How does an antibody grip a surface built mostly of loops, where exposed aromatic rings lie among lysines, acids and amides? The rings offer something to bury, but each polar group covered along with them gives up water and needs a new partner. That was the problem posed by this site on a DM13 domain-containing protein from Alphaproteobacteria. All the structures here were predicted, and every verdict on binding was computed from them rather than measured.

The target sequence was: MNLSRRQFAGLTLSAAAVSMLGIQPTLAADSTRQGAFTGRSNHITTGAVSVVKKGDKTVVVLGKDFSFDGAPDPKLAFGTNGKYVKGTFIQKNLPKKNWTGASEHVVPAGIDTSKFDEVYLWCEQFNVPLGVAKIK

The starting antibody Fv was: VH: QVQLVQSGAEVKKPGASVKVSCKASGYTFTNYAIHWVRQAPGQGLEWMGWIYPLIGRTNYAQKVQGRVTMTADTSTSTAYMDLRSLRSDDTAVYYCARPGDKGAMDVWGQGTTVTVSS VL: DIVMTQTPLSLSVTPGQPASISCKSSQSLLYSGDRYALYWYLQKPGQPPQLLIYEASNRASGVPDRFSGSGSGTDFTLKISRVEAEDVGIYYCMQFLDETATFGQGTKVEIK

Folding the sequences together gives this model.
């Protein structure tokens, strides 16, 4: 069993690996960084996530295996060095229909995602992390 | 515009239960948790727990764990706090409160006085 | 449970003079970066509590700038630069780390 199925960082990504995350390689992605969520604050948050950069656009992609047990006001956000960075929210709450399974979330234009090596699922109302994924 | 309106005063005997209601208006009820906080006469504030109405998830303070049940009815936008096996030291004003965006409780109900006396 | 200790428990202030309230936690309230899960509330007579300060140092909407919060780690302070008659009531610090809350005992502020 190969280690890299849950962690895609550090290796040349093939079109097949990108297709496993629901992203078609035909879109000429400039970069893709990947990781998997670990739950925080006694929440279950699991599954693959990637940050796909294409031109001026960046998309956070939750994989088919994404699963989140629920909290108020859950937002996708970024961080570095084990710390969430305020102001990096994808504005809309993650809707309940996307608490499981694959989905895509466009990052607002003002956020330079190359500064961050972590994706957070964050509860803004409670000011706590719900899950964190290191991405490479 | 955001408003939390609680049920009226209750008088109970030791060993009984009380159920306090908190009706929310002016916002999407299922988007926000509801906290419960109580205050005994002449005493400070004591957090009891919260409920997240969309999924019914709760978190209770250790002091009341096992005696409290928090519920929500999304069809009426109403949260409930049920405290069982009442004791005289449960005599208090019970508040519901809604969080804002920063971990704070920024909208409070008017309070419900519960008196437990033999 | 995180214990929150306020001092003083009672404070009598001449109108127009400053007031200072200390709040100490039994463990660090640092939750992310330089942000602290520490909050200040005022409960005026006969009213529910109202939020004054969030994350140790940020004033809530509508709170006059004579209120300021500071501190880090386990040691926090609320200051009122010039106490006014409407500032009478009981001041509470609260922690909300890890989705649980604890209040300090309260500090009663009166005008003398």
């Amino acid at each position: 069993m190969n280690l890299s199925r849950r962690q895609f960082a550090g290796l040349t990504l093939s079109a097949a690996a990108v297709s496993m995350l629901g992203i078609q390689p035909t879109l000429a992605a400039d970069s893709t960084r990947q990781g998997a969520f670990t739950g925080r604050s006694n929440h279950i948050t699991t599954g693959a996530v990637s940050v796909v950069k294409k031109g001026d656009k960046t998309v956070v992609v939750l994989g088919k295996d994404f699963s989140f047990d629920g909290a108020p006001d859950p937002k996708l956000a970024f961080g570095t060095n084990g710390k969430y960075v305020k102001g990096t929210f994808i504005q809309k709450n993650l809707p309940k229909k996307n608490w499981t399974g694959a989905s895509e979330h466009v990052v607002p234009a003002g956020i330079d995602t190359s500064k961050f090596d972590e994706v957070y699922l964050w509860c803004e109302q409670f000011n706590v992390p719900l899950g964190v994924a290191k991405i490479k | 515009q955001v408003q939390l309106v609680q049920s009226g005063a209750e008088v109970k005997k030791p060993g009984a239960s009380v159920k306090v209601s908190c009706k929310a208006s002016g916002y999407t009820f299922t988007n926000y948790a509801i906290h419960w906080v109580r205050q005994a006469p002449g005493q400070g504030l004591e957090w009891m727990g919260w409920i997240y109405p969309l999924i019914g998830r709760t978190n209770y303070a250790q002091k009341v764990q096992g005696r409290v049940t928090m519920t929500a009815d999304t069809s009426t936008s109403t949260a409930y706090m049920d405290l069982r096996s009442l004791r005289s030291d449960d005599t208090a004003v019970y508040y519901c409160a809604r969080p804002g965006d920063k971990g704070a409780m920024d909208v409070w109900g008017q309070g419900t006085t519960v008196t437990v006396s033999s | 449970d995180i214990v929150m200790t306020q001092t003083p428990l009672s404070l009598s202030v001449t109108p127009g003079q400053p007031a200072s309230i200390s709040c100490k936690s039994s463990q660090s309230l640092l939750y992310s970066g330089d942000r602290y899960a520490l909050y200040w509330y005022l409960q005026k007579p006969g009213q529910p509590p109202q939020l004054l300060i969030y994350e140790a140092s940020n004033r809530a909407s509508g709170v006059p700038d004579r209120f300021s919060g500071s501190g880090s780690g386990t040691d926090f302070t609320l200051k009122i630069s010039r106490v006014e008659a409407e500032d009478v009531g009981i001041y509470y610090c609260m922690q909300f780390l890890d989705e649980t809350a604890t209040f300090g005992q309260g500090t009663k502020v009166e005008i003398k």

Numbering ran sequentially along each chain, with no antibody scheme. I'll mark the antibody's residues as heavy or light, and any other residue belongs to the target.

In the starting model, heavy Ala33, heavy Trp50, light Phe96 and light Glu99 surrounded the target's Phe126, while the backbone of CDR-H1 hydrogen-bonded to Gln125. On one flank, CDR-H2 lay along the stretch from Asp69 to Pro72 and reached Lys96 and Trp99. On the other, CDR-L1 met Tyr84, Lys86, Trp122 and Asn127.

The first step was heavy L54Y, in CDR-H2, and predicted affinity increased. The leucine had rested against Lys96 and Trp99, and the tyrosine kept both partners. Nearby, heavy Asn31 gained a hydrogen bond to Lys96, and heavy Arg57 moved its hydrogen bond from the backbone of Gly70 to that of Asn42. A flat aromatic ring may suit a lysine and an indole better than a branched aliphatic group does. The mutation was carried forward.

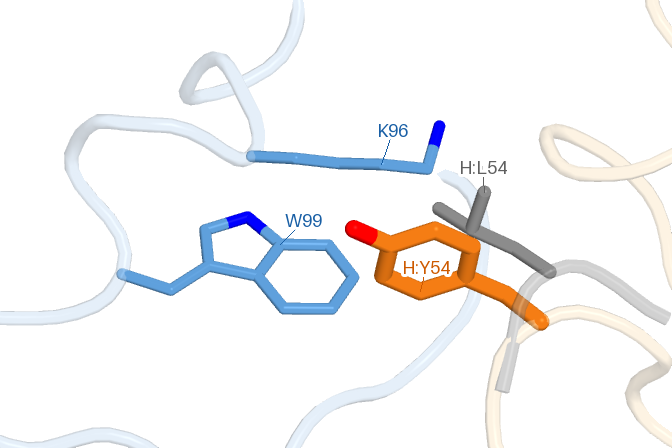
Heavy L54Y, with the old side chain in gray, the new one in orange, and the target's Lys96 and Trp99 in blue. Each close-up shows one of several predicted models, with close polar atoms joined by dashes; the discussion ignores those that don't recur across predictions.

Next came heavy Y54H together with light Y31N, and the prediction hardly moved. The histidine touched Lys96 but not Trp99, and heavy Asn31 lost its bond to Lys96, though heavy Ile55 now leaned on both target residues. In CDR-L1, the asparagine traded the tyrosine's packing against Trp122 and Asn127 for a hydrogen bond to the Asn127 backbone. These changes may have offset one another, and neither mutation was kept.

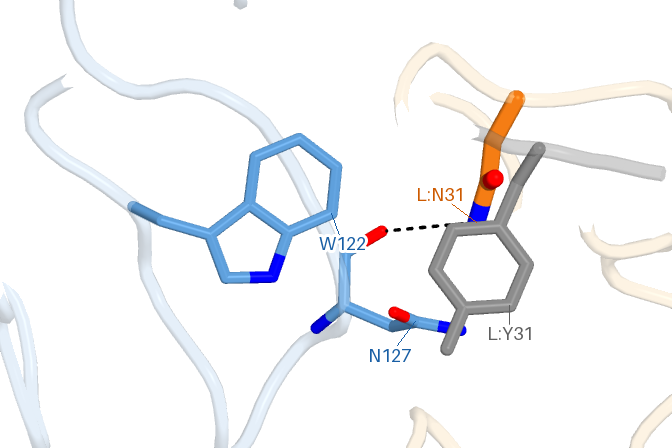
Light Y31N beside the target's Trp122 and Asn127.

Heavy Y54Q came out far behind the best design so far in the prediction. Glutamine still reached Lys96, but the contact with Trp99 went, as did the bond from heavy Asn31 to Lys96. New backbone hydrogen bonds from CDR-H3 apparently could not make up for the missing ring, and the tyrosine stayed.

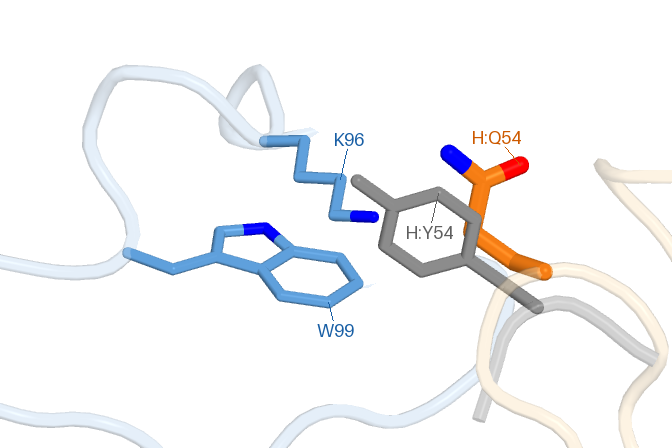
Heavy Y54Q with the target's Lys96 and Trp99.

In CDR-H1, heavy N31Y brought a large predicted loss. The asparagine had bonded to Lys96 through its side chain and to Gln125 through its backbone. The variant could not be placed reliably on the target, so there were no new contacts to read, but a bulky ring was plausibly a poor substitute for that short amide.

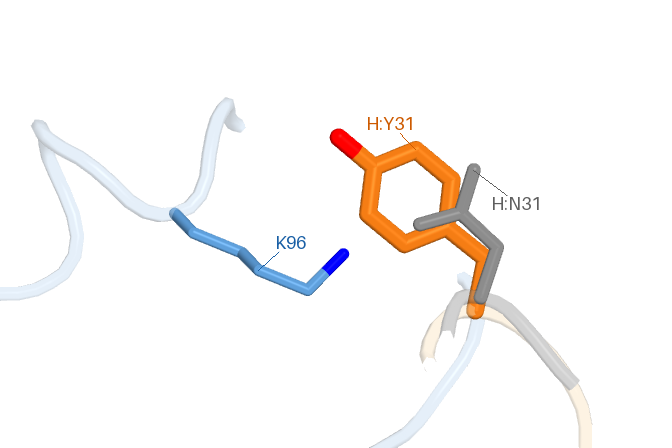
Heavy N31Y near the target's Lys96, with the variant overlaid on the earlier design's pose.

At the same position, heavy N31T was expected to hurt badly. The modelled complex was again too uncertain to interpret. Threonine is small and polar, so bulk alone could not explain both results, and the particular reach and geometry of asparagine probably mattered. Heavy Asn31 remained.

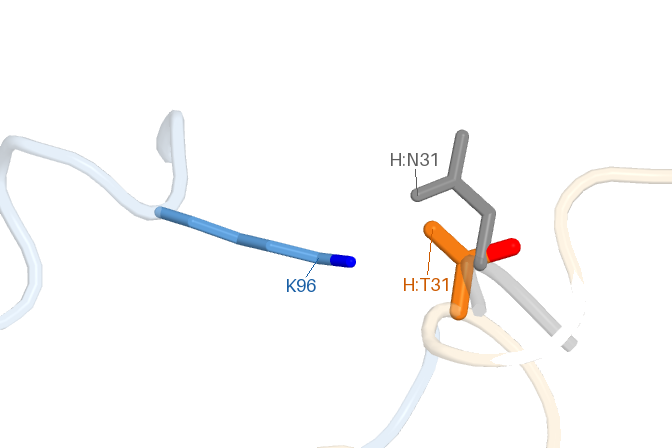
Heavy N31T next to the target's Lys96.

With heavy A33V, further along that loop, predicted affinity decreased. Valine preserved the alanine's backbone bond to Gln125 and its contact with Phe126, and even added one with Pro72. Across the interface, however, light Ser32 and light Arg35 lost hydrogen bonds to Tyr84. Extra bulk at the centre may have nudged the whole antibody, and the mutation was dropped.

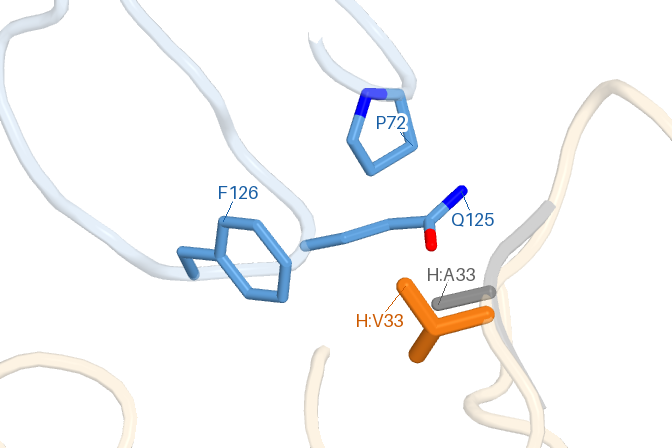
Heavy A33V among the target's Pro72, Gln125 and Phe126.

The following step, heavy A33N, fell far behind in the prediction. No trustworthy arrangement of the complex emerged. Since the alanine's methyl group had sat against Phe126, one reading is that a larger, polar amide fitted poorly in a tight, greasy space. Alanine was retained.

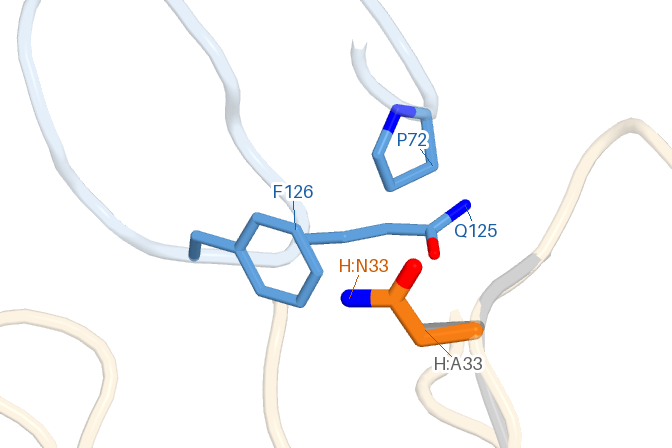
Heavy A33N, superimposed on the earlier design's pose, with the target's Pro72, Gln125 and Phe126.

Back in CDR-H2, heavy Y54D gave a predicted loss. Aspartate formed a salt bridge with Lys96, but gave up the tyrosine's contact with Trp99, and heavy Asn31 no longer bonded to the lysine. The charge pairing may explain why this cost less than glutamine had, yet it was not enough to displace tyrosine.

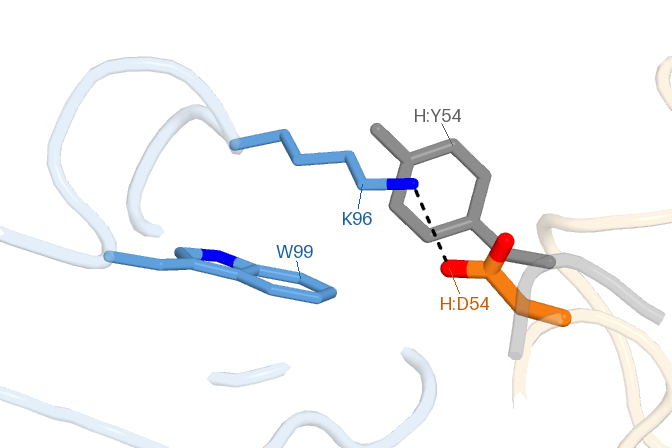
Heavy Y54D alongside the target's Lys96 and Trp99.

Heavy G103A, in CDR-H3, came out ahead in the prediction. The glycine had only grazed Glu124, Gln125 and Asn127, and the alanine made no consistent contact, so direct interactions did not explain the gain. A close approach between the like charges of heavy Asp101 and the target's Asp73 disappeared, and alanine may also have steadied the loop by restricting its backbone. It joined heavy Tyr54 in the best design so far.

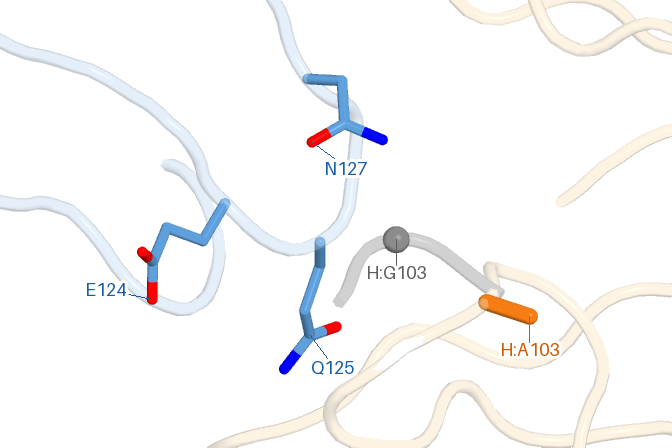
Heavy G103A with the target's Glu124, Gln125 and Asn127.

Light R35T and light T100R then arrived together, and the pair was expected to help. In CDR-L1, the old arginine had pressed against Lys86, positive beside positive, whereas the threonine scarcely reached it. Lys86 now formed a salt bridge with light Glu55, and its backbone bonded to light Ser32. At light position 100, in CDR-L3, neither residue had a lasting contact with the target. Relief of repulsion was a plausible cause, but neither mutation was tested alone, so the credit stayed with the pair. Both were carried forward.

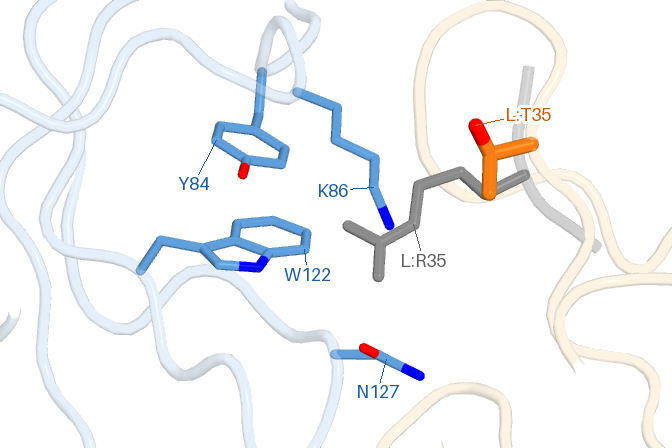
Light R35T near the target's Tyr84, Lys86, Trp122 and Asn127.

Heavy I55V left predicted affinity essentially unchanged. This CDR-H2 isoleucine had lain against Gly70, and the shorter valine merely brushed Asp69 and Gly70. That packing seemed to contribute little, and the design kept its isoleucine.

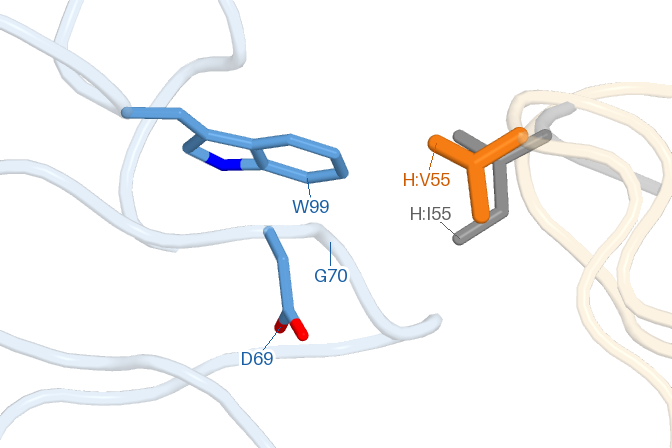
Heavy I55V with the target's Asp69, Gly70 and Trp99.

The combination of heavy Y32F and light E99Q was a draw in the prediction. Phenylalanine in CDR-H1 met Gln125 as tyrosine had, and glutamine in CDR-L3 covered Phe126 and Val128 as glutamate had. Shape therefore appeared to matter more here than the hydroxyl or the negative charge. Neither mutation was adopted.

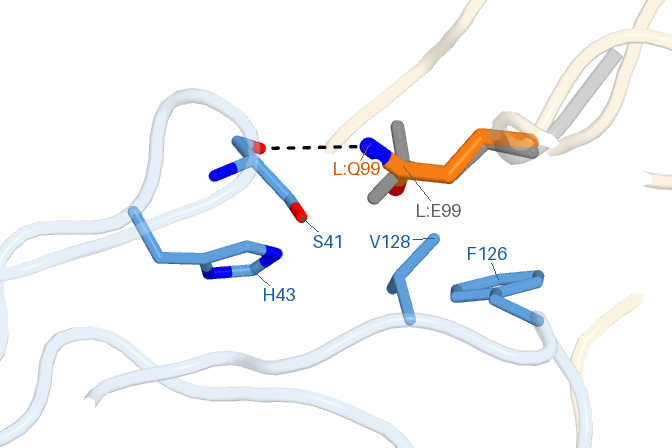
Light E99Q among the target's Ser41, His43, Phe126 and Val128.

When heavy A33L was paired with light T35D, predicted affinity decreased sharply. The local contacts looked attractive: leucine kept the alanine's interactions and added Pro72, while aspartate made a salt bridge to Lys86, which threonine had hardly touched. Other hydrogen bonds were reshuffled, with light Ser32 losing the Lys86 backbone and heavy Arg57 shifting from Asn42 to His43. Crowding at heavy position 33 would agree with the valine and asparagine results, though this step could not apportion the blame. Both mutations were set aside.

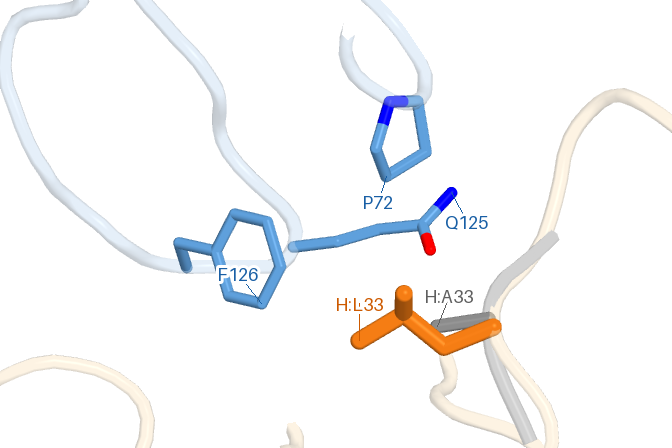
Heavy A33L beside the target's Pro72, Gln125 and Phe126.

Heavy Y54R produced a large predicted loss. Arginine lay against Lys96 and Trp99 just as tyrosine had, but the bond from heavy Asn31 to Lys96 vanished. Touching the same partners was evidently not sufficient, perhaps because arginine brought a positive charge up to the lysine. Tyrosine held its place.

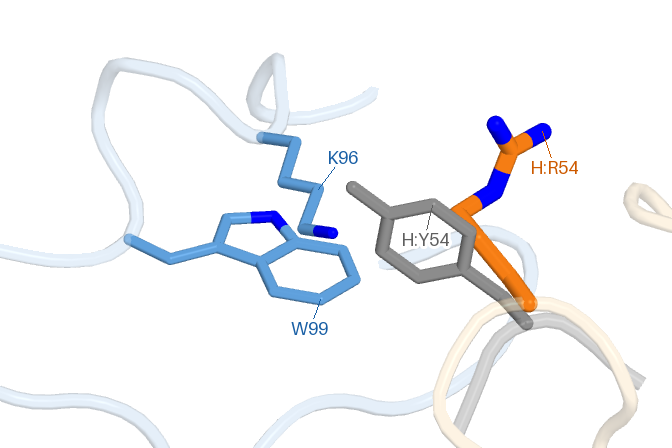
Heavy Y54R with the target's Lys96 and Trp99.

In the same loop, heavy Y52F came out level with the best design so far in the prediction. The ring stayed on Ala71 and Pro72 and also reached Trp99, while light Glu99 gained a hydrogen bond to His43. The hydroxyl looked dispensable, but removing it offered no clear advantage, and the mutation was not taken up.

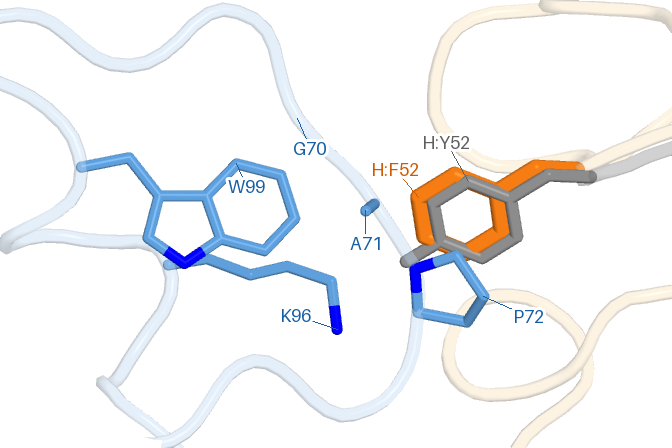
Heavy Y52F near the target's Gly70, Ala71, Pro72, Lys96 and Trp99.

Heavy Y54A with light E99G was expected to hurt a great deal. Alanine fell short of Lys96 and Trp99, and heavy Asn31 lost its bond to the lysine. Glycine exchanged the glutamate's packing against Phe126 and Val128 for a backbone-to-backbone hydrogen bond with Phe126. Both mutations stripped away side-chain contact, so either or both could have been responsible, and neither was kept.

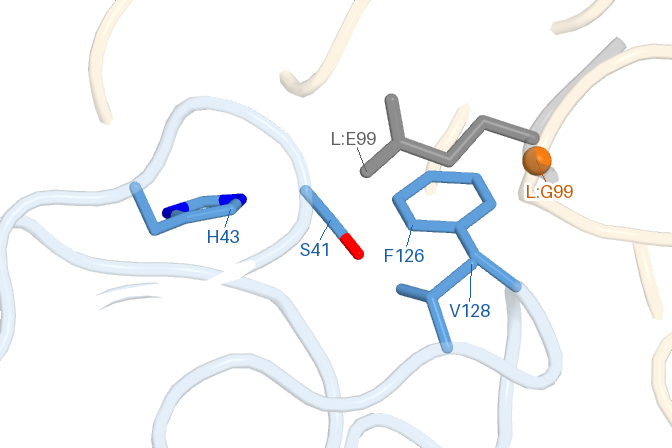
Light E99G with the target's Ser41, His43, Phe126 and Val128.

The best design overall thus carried heavy L54Y, heavy G103A, light R35T and light T100R. It came out far ahead of the start in the prediction, with a confidently modelled interface.

Its sequence was: VH: QVQLVQSGAEVKKPGASVKVSCKASGYTFTNYAIHWVRQAPGQGLEWMGWIYPYIGRTNYAQKVQGRVTMTADTSTSTAYMDLRSLRSDDTAVYYCARPGDKAAMDVWGQGTTVTVSS VL: DIVMTQTPLSLSVTPGQPASISCKSSQSLLYSGDTYALYWYLQKPGQPPQLLIYEASNRASGVPDRFSGSGSGTDFTLKISRVEAEDVGIYYCMQFLDERATFGQGTKVEIK

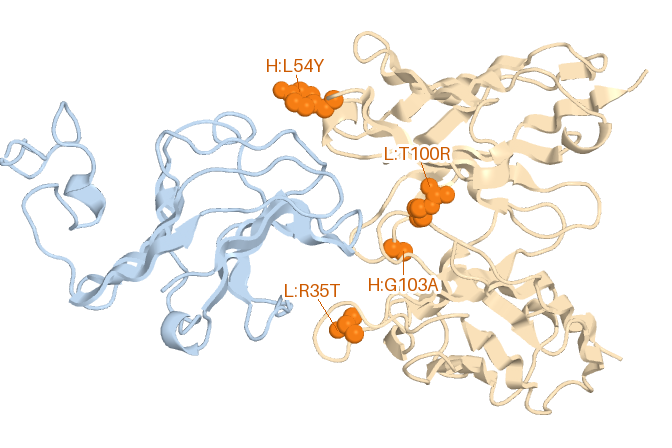
The whole final complex, with the target in pale blue, the antibody in pale orange, and the side chains that differ from the start as orange spheres.

So what did this target want from a binder? At the centre, the predictions favored enclosing Phe126 with the rings of heavy Trp50 and light Phe96 and a small alanine at heavy position 33, whose backbone bonded to Gln125. At Lys96 and Trp99, they favored a neutral aromatic ring at heavy position 54, tyrosine being the best single choice tried, with heavy Asn31 bonding to the lysine. Tyrosine or phenylalanine served at heavy position 52, and a paired step suggested the same at heavy position 32, along with glutamate or glutamine at light position 99.

Around the rim, the favored design matched charges, heavy Arg57 with Asp69 and light Glu55 with Lys86. It also had alanine at heavy position 103 and the pair of light Thr35 and light Arg100, although these made little direct contact. The predictions argued against enlarging heavy Ala33, replacing heavy Asn31, giving up the ring at heavy position 54 even for a salt bridge, and, more tentatively, placing positive charge beside Lys86 or Lys96.